Editing a nanobody against a bacterial zinc ribbon domain-containing protein

A surface that mixes charged and oily side chains poses an awkward chemical problem. A binder gains by covering the oily parts, but every charge it covers along the way loses water and needs a partner in return. The site here, built from helices, strands and loops of a bacterial zinc ribbon domain-containing protein, is such a surface. All structures and binding changes below are computational predictions, not experimental observations.

Target sequence: MMIKCDRCGHEGDGEEFRVIGNVMCCGPLVFRACPSCGNPVICDRQEMREEVENTARDISRRIEAAIQCGDASQARELLKDLSFLNQCLNLDAISDYVREKKREINRLERASASS

Starting nanobody (VHH): QVQLVESGGGPVEAGGSLRLSCAASGRTFRIYAMAWFRQAPGKEREFLSVLSWNGNILSIADSVKGRFTMSRDPAKITVYLQMNGLKPEDTAVYYCAADSIAPDEDLDDEETYDDWGQGTQVTVSS

This is the structural model for those sequences.
């Protein structure tokens, strides 16, 4: 299975990308380091796609809950996780969602700071 | 959490040079762009320069073009601002910022940036 680093363009078999940790919110998903530039990437193996999709859905629900509760800090961290997972999925719908929610979170943080 | 730490500021005589650094640390997700801003006393924060991490975009504000240049360390998440021909009106707090959640087109807008350093003071004496 081929992984391509989107920072430097290095392509290689996934085993060339050293595992550097697990996605904290998501259990068995790992992220790896690009051997050329160190950029973190998520393992792009076909057998992991269902796990990534399930994790993305779970994170999306948690983002909505955090926003509803006014927890901008948690919403921001979850949004970073979702954006990172979309490296494996590469879906425009998720990219658009992330950009929209980024603006909503910024508004929420402003409201929180002024109270 | 991405933490940005600026360094390299300080006092400098007019006509002199400084090189500012900004290093990202902590929970490093994909950073899409890093930018420099500054804020002089009594003025609004001013965009100076931005570099996208894939190298497709490098922009510098007209007010400092020809004197300031931005670069990056390809081996780590660090950017530099080389400032030459410094003038007293360059006196400001210089900030590093990162677009760290999702790509955005408005790279000269401070609201694009999700993480900010605490700033480093540059003081240019005549």
């Amino acid at each position: 299975m081929m992984i391509k680093c989107d920072r430097c363009g290095h392509e290689g078999d996934g085993e060339e990308f050293r595992v550097i940790g697990n996605v904290m919110c998501c259990g068995p998903l790992v992220f790896r380091a690009c051997p050329s530039c160190g950029n973190p990437v998520i393992c792009d193996r076909q057998e992991m796609r269902e796990e990534v999709e399930n994790t993305a859905r779970d994170i999306s629900r948690r983002i909505e809950a955090a926003i509803q509760c006014g927890d901008a800090s948690q919403a921001r961290e979850l949004l970073k996780d979702l954006s990172f997972l979309n490296q494996c999925l590469n879906l425009d719908a998720i990219s658009d969602y992330v950009r929209e929610k980024k603006r909503e979170i910024n508004r929420l943080e402003r409201a929180s700071a002024s109270s | 959490q991405v933490q940005l730490v600026e360094s390299g500021g300080g006092p400098v005589e007019a006509g002199g040079s400084l090189r500012l650094s900004c290093a990202a640390s902590g929970r490093t997700f994909r950073i899409y762009a890093m930018a420099w801003f500054r804020q002089a006393p009594g003025k609004e924060r001013e965009f100076l320069s931005v570099l996208s991490w894939n190298g497709n975009i490098l922009s510098i504000a007209d007010s400092v073009k020809g004197r300031f240049t931005m670069s990056r360390d390809p081996a780590k998440i660090t950017v530099y601002l080389q400032m030459n021909g410094l003038k007293p009106e360059d006196t400001a707090v210089y900030y590093c910022a990162a677009d760290s959640i999702a790509p955005d087109e408005d790279l000269d807008d401070e609201e694009t940036y999700d993480d900010w350093g605490q700033g480093t003071q540059v003081t240019v004496s005549s």

Residues are numbered sequentially along each chain, not by an antibody scheme. Each round edits the current lead and is compared with it. The first lead is the starting nanobody, which has no reliably predicted placement on the target.

Round 1 tries R27S in CDR1, and the rank is essentially unchanged. A long cationic side chain becomes a small hydroxyl, but neither version docks convincingly, so there are no contacts to compare.

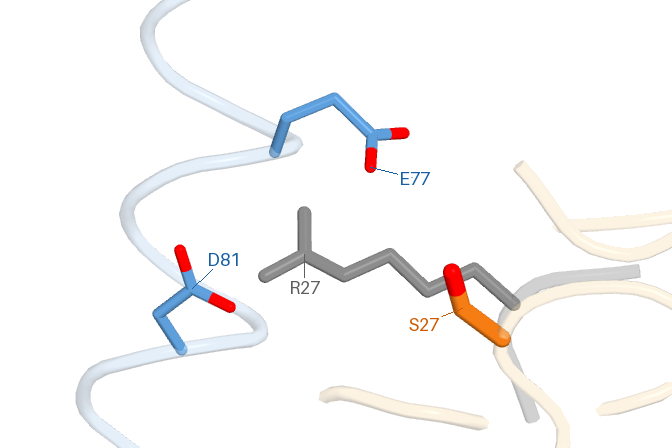
R27S near target E77 and D81, with the old side chain in gray, the new one in orange and target residues in blue. Here and below, any dashes link polar atoms that lie close in one sampled model; the description keeps to bonds found in a majority of the models.

In round 2, T28K/W53Q ranks about level with the lead. Adding a charge to CDR1 while replacing a large aromatic in CDR2 leaves the placement just as uncertain.

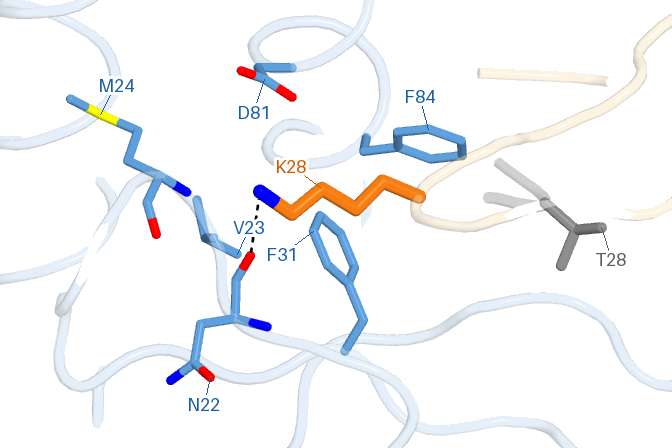
T28K with target N22, M24, F31 and F84, the old binder overlaid on the new pose.

Round 3, R30E/D104N, gives a poorer predicted binder. It reverses a charge in CDR1 and neutralizes one in CDR3. With no dependable pose, the loss cannot be assigned to either edit.

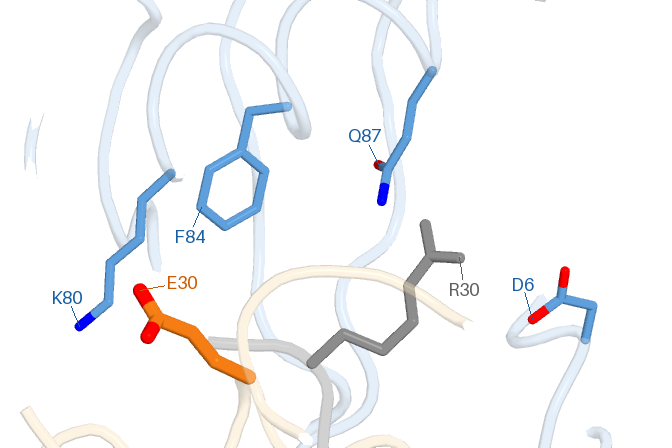
R30E with target D6, K80, F84 and Q87.

D114K, in round 4, is predicted to destabilize the complex. Turning a CDR3 acid into a base might be unwelcome near the target's lysines and arginines, but there are no trustworthy contacts to support that.

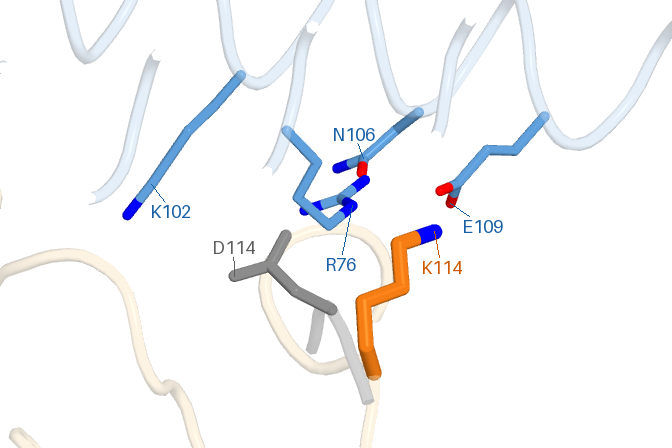
D114K with target R76, K102, N106 and E109.

Round 5 makes F29E in CDR1, with no appreciable change in rank. Swapping a phenyl ring for a carboxylate is drastic, yet a tie between designs without a settled pose says little about the position.

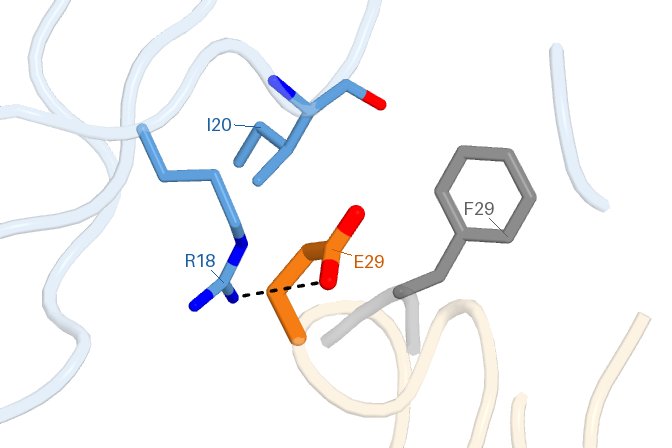
F29E with target R18 and I20, the old binder overlaid on the new pose.

R27S/P103Y, in round 6, also ranks about the same. Replacing a rigid CDR3 proline with tyrosine, alongside the serine in CDR1, yields no clear binding mode. The starting sequence remains the lead.

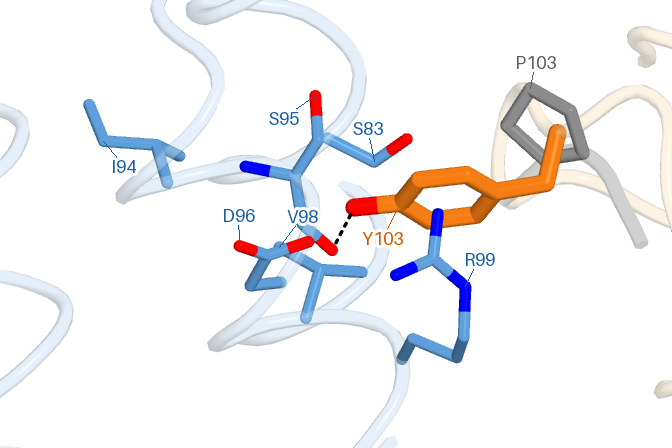
P103Y with target S83, I94, S95, V98 and R99.

Round 7 tries S100E in CDR3, which is predicted to stabilize the complex. Where the serine design had no defined pose, the glutamate now lies against K80 on a target helix and forms a salt bridge with it. Glutamate suits lysine because its methylenes can rest along the lysine stem while the charged ends pair, and this plausibly anchors the nanobody. S100E is carried forward.

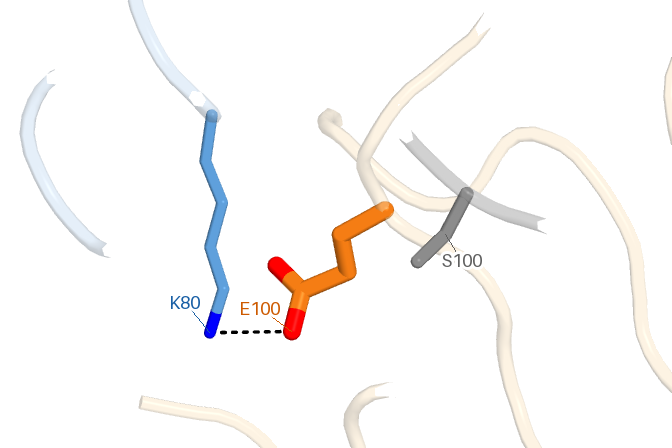
S100E with target K80.

Round 8 tests R30D, and it ranks lower. In the current lead, binder R30 forms salt bridges with target E77 and D81 and packs against K80, D81 and F84, despite sharing the charge of K80. With aspartate, the pose becomes unreliable again. A short acid facing the target's acids probably replaces attraction with repulsion, which would also fit the result for R30E/D104N. The arginine stays.

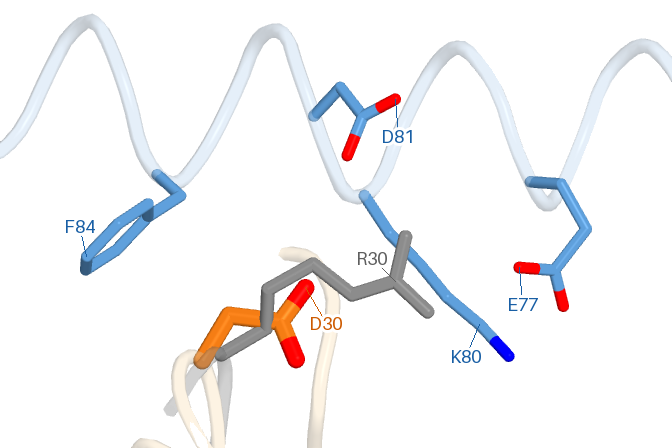
R30D with target E77, K80, D81 and F84, the variant overlaid on the earlier design's pose.

D99A in CDR3, round 9, leaves predicted binding about where it was. Binder D99 had a salt bridge to target K102, whereas alanine makes no persistent contact. Binder D104 also loses its bridge to K102, and binder P103 leaves target S95. The contacts do not explain the tie, though exposed ion pairs are often worth little. The edit is not kept.

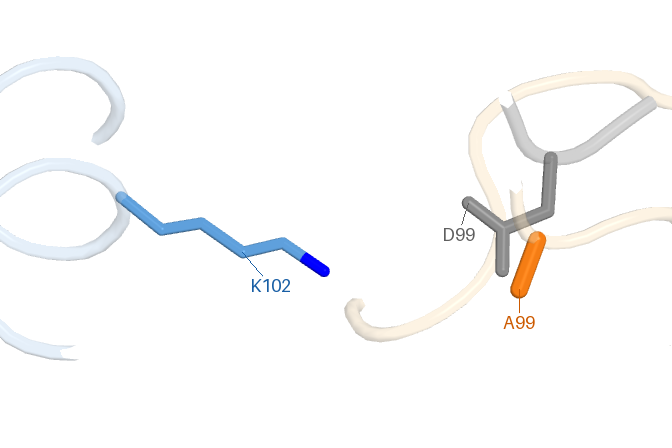
D99A with target K102.

Round 10 combines Y32F/W53R and produces a better predicted binder. In CDR1, Y32 only grazed target Q87, while F32 rests on S83, F84 and Q87 along the helix. Without the hydroxyl, the ring may be easier to bury there. In CDR2, W53 had no lasting contact, and R53 lies against target P40. Elsewhere, binder E105 gains a salt bridge to target R99 as binder D104 loses its bridge to target K102. Neither edit is tested alone, so they share the credit and enter the lead together.

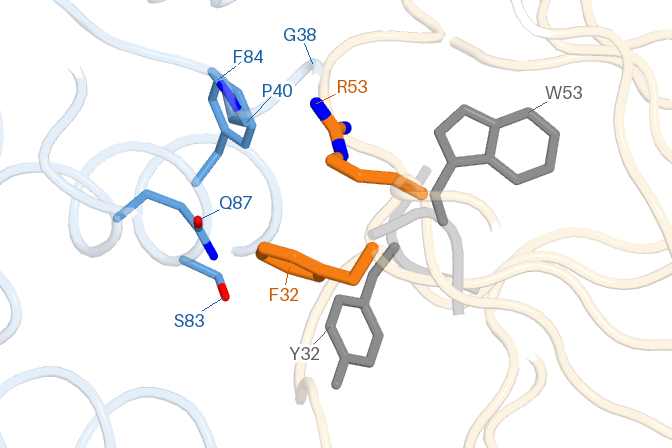
Y32F/W53R with target G38, P40, S83, F84 and Q87.

In round 11, D115Y in CDR3 ranks lower than the current lead. The aspartate paired with target K80, which the uncharged tyrosine only brushes. Binder D114 takes up a bridge to K80, but binder R27 loses its bridge to target D81, and the backbone of binder T112 loses a hydrogen bond to target K102. The neighboring acid apparently cannot make up the difference.

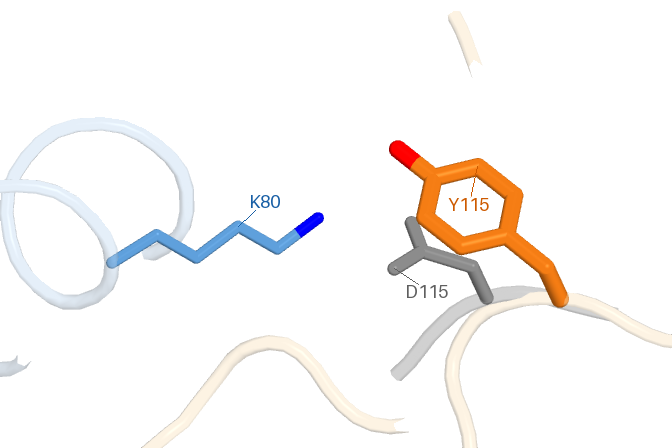
D115Y with target K80.

N54S/D115S, round 12, is predicted to destabilize the complex. In CDR2, N54 skimmed target R7, C37 and N39, and S54 settles against R7. S115 gives up the salt bridge to target K80 and makes no regular contact, although binder E111 gains a bridge to target R110. The edits cannot be separated, but the missing acid is the likelier cause, since D115Y removes it too. Both are dropped.

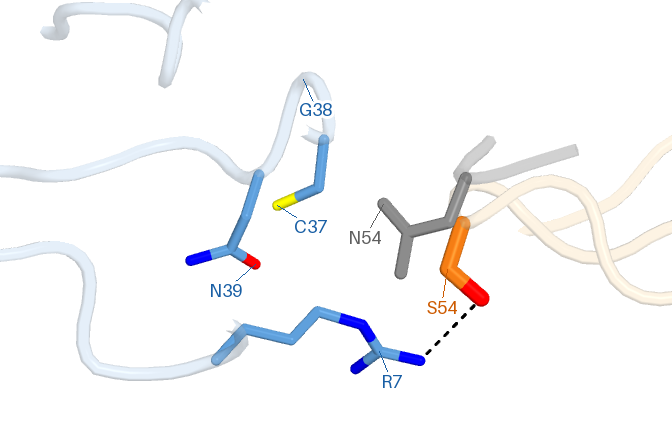
N54S with target R7, C37, G38 and N39.

Round 13 makes A102V in CDR3, and the result is a far better predicted binder. The alanine had no consistent contact, while valine packs against R99 on a target helix. Arginine has a hydrocarbon stem, and the added methyl groups probably cover it while leaving the charge available to binder E105. The backbone of framework residue Q1 also gains a hydrogen bond to target E77. Binder R53 comes away from target P40, so that contact seems dispensable. A102V joins the lead.

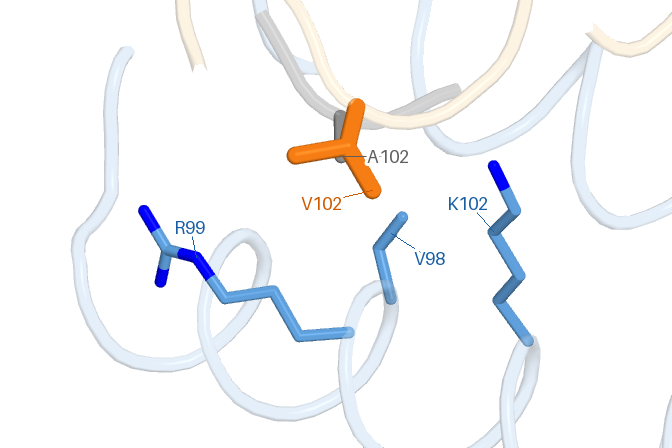
A102V with target V98, R99 and K102.

E105T in CDR3, round 14, ranks far lower. Threonine is short and neutral, and the salt bridge to target R99 disappears with no steady contact in its place. Binder F32 also lifts off target S83, F84 and Q87. New contacts form, from binder R53 to target P40, the binder V102 backbone to target S83, and binder D114 to target R76, but they do not compensate. This suggests that E105 helps hold the wider interface in position.

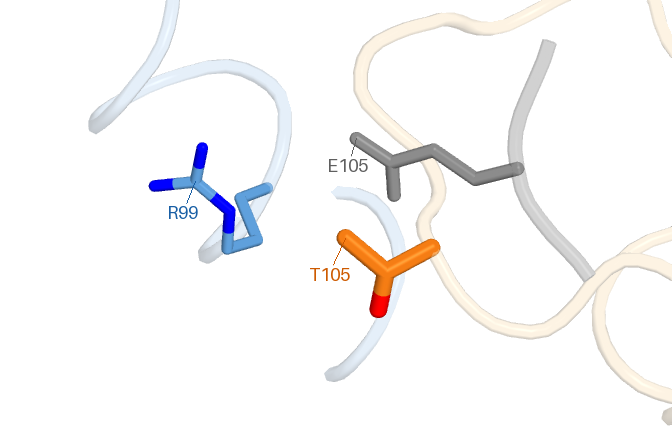
E105T with target R99.

Round 15 tries I101V in CDR3, which is predicted to destabilize the complex severely. The isoleucine packs against target L79, K80 and K102, and its backbone hydrogen-bonds to S83. Valine, one carbon smaller, keeps the lysines but loses L79 and that bond. Backbone bonds from binder Q1 to target E77 and binder E111 to target K102 also go, while binder D114 gains a bridge to target R76. Reaching the leucine seems to be what seats this loop.

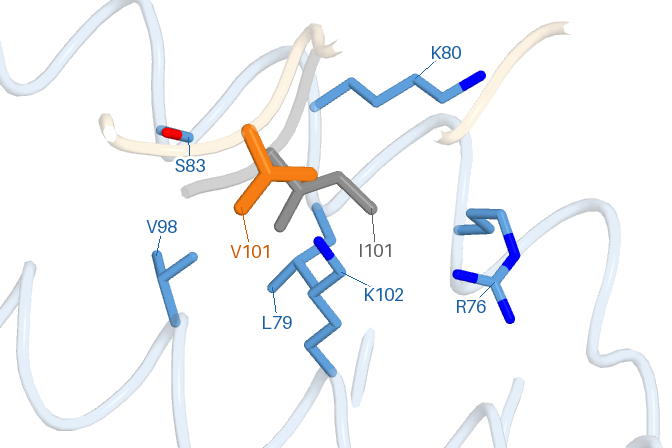
I101V with target L79, K80, S83 and K102.

With E100T in round 16, the design is a much poorer predicted binder. The packing and salt bridge at target K80 shrink to a glancing touch. Binder Q1 and R30 lose hydrogen bonds to target E77, and binder R27 loses one to the backbone of target N22, with only a bridge from binder E111 to target R110 gained. Like the original serine, threonine presumably lacks the reach and charge to hold K80.

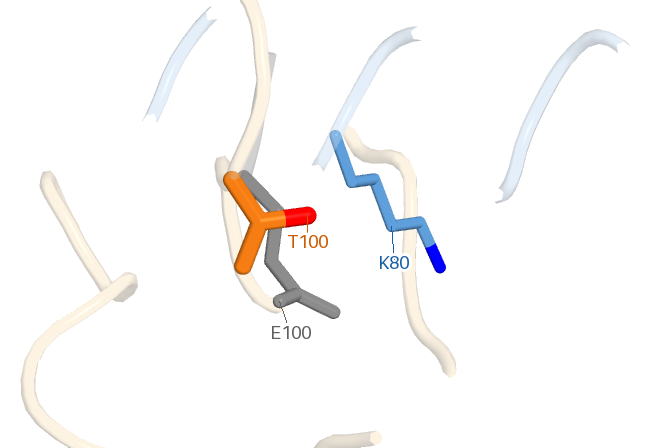
E100T with target K80.

Round 17 tests F29T in CDR1, and it ranks lower. The phenylalanine covers target I20, G21 and F31 on the strands along with F84 on the helix. Threonine retains only I20 and F31, though binder R30 adds packing against target D81. A large ring appears better able to span this oily patch. F29E probably went unpenalized because that lead had no defined pose to disrupt.

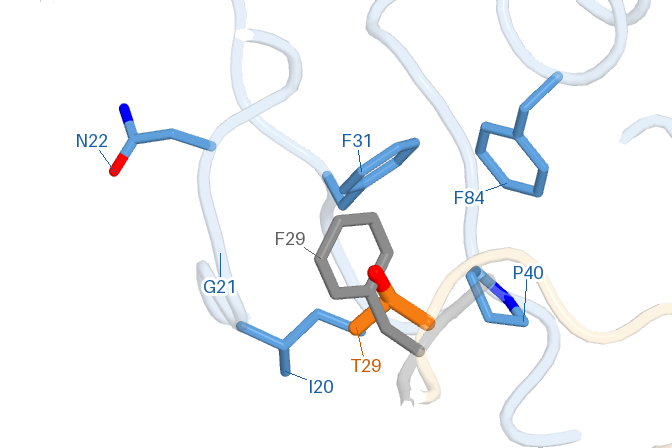
F29T with target I20, G21, F31 and F84.

The best design overall is the one from round 13, carrying Y32F/W53R/S100E/A102V. It ranks far higher than the starting nanobody, and its predicted interface is of moderate confidence.

Its sequence: QVQLVESGGGPVEAGGSLRLSCAASGRTFRIFAMAWFRQAPGKEREFLSVLSRNGNILSIADSVKGRFTMSRDPAKITVYLQMNGLKPEDTAVYYCAADEIVPDEDLDDEETYDDWGQGTQVTVSS

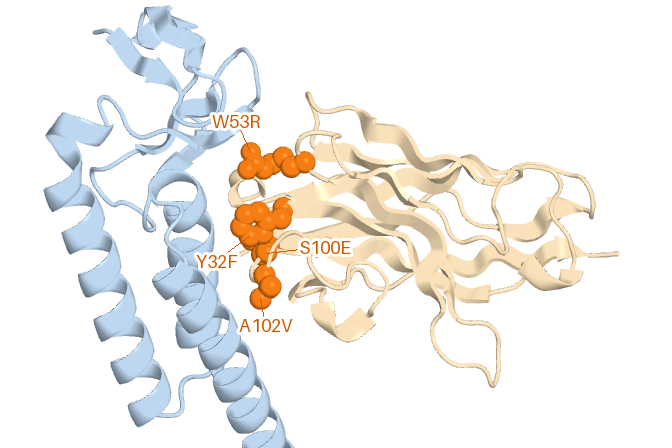
The final complex, with the target in pale blue, the binder in pale orange and the side chains that differ from the start as orange spheres.

For this target, the predictions favor a CDR3 that pairs acids with the basic residues on the helices and puts aliphatic side chains beside them. Binder E100 and D115 meet target K80, and binder E105 meets target R99. Between these charges, the models prefer isoleucine at binder position 101, long enough to reach target L79, and valine at 102, against target R99. Binder D114 and the backbone of E111 and T112 engage target K102.

In CDR1, the predictions favor arginine at position 30, facing target E77 and D81, and a large aromatic at 29, over target I20, F31 and F84. Phenylalanine at binder position 32 fits against the helix, though it was only introduced together with W53R, and CDR2 has little support as an anchor. The changes to avoid, by these predictions, are an acid at binder position 30, smaller side chains at 29 or 101, and neutral replacements for the acids at 100, 105 and 115.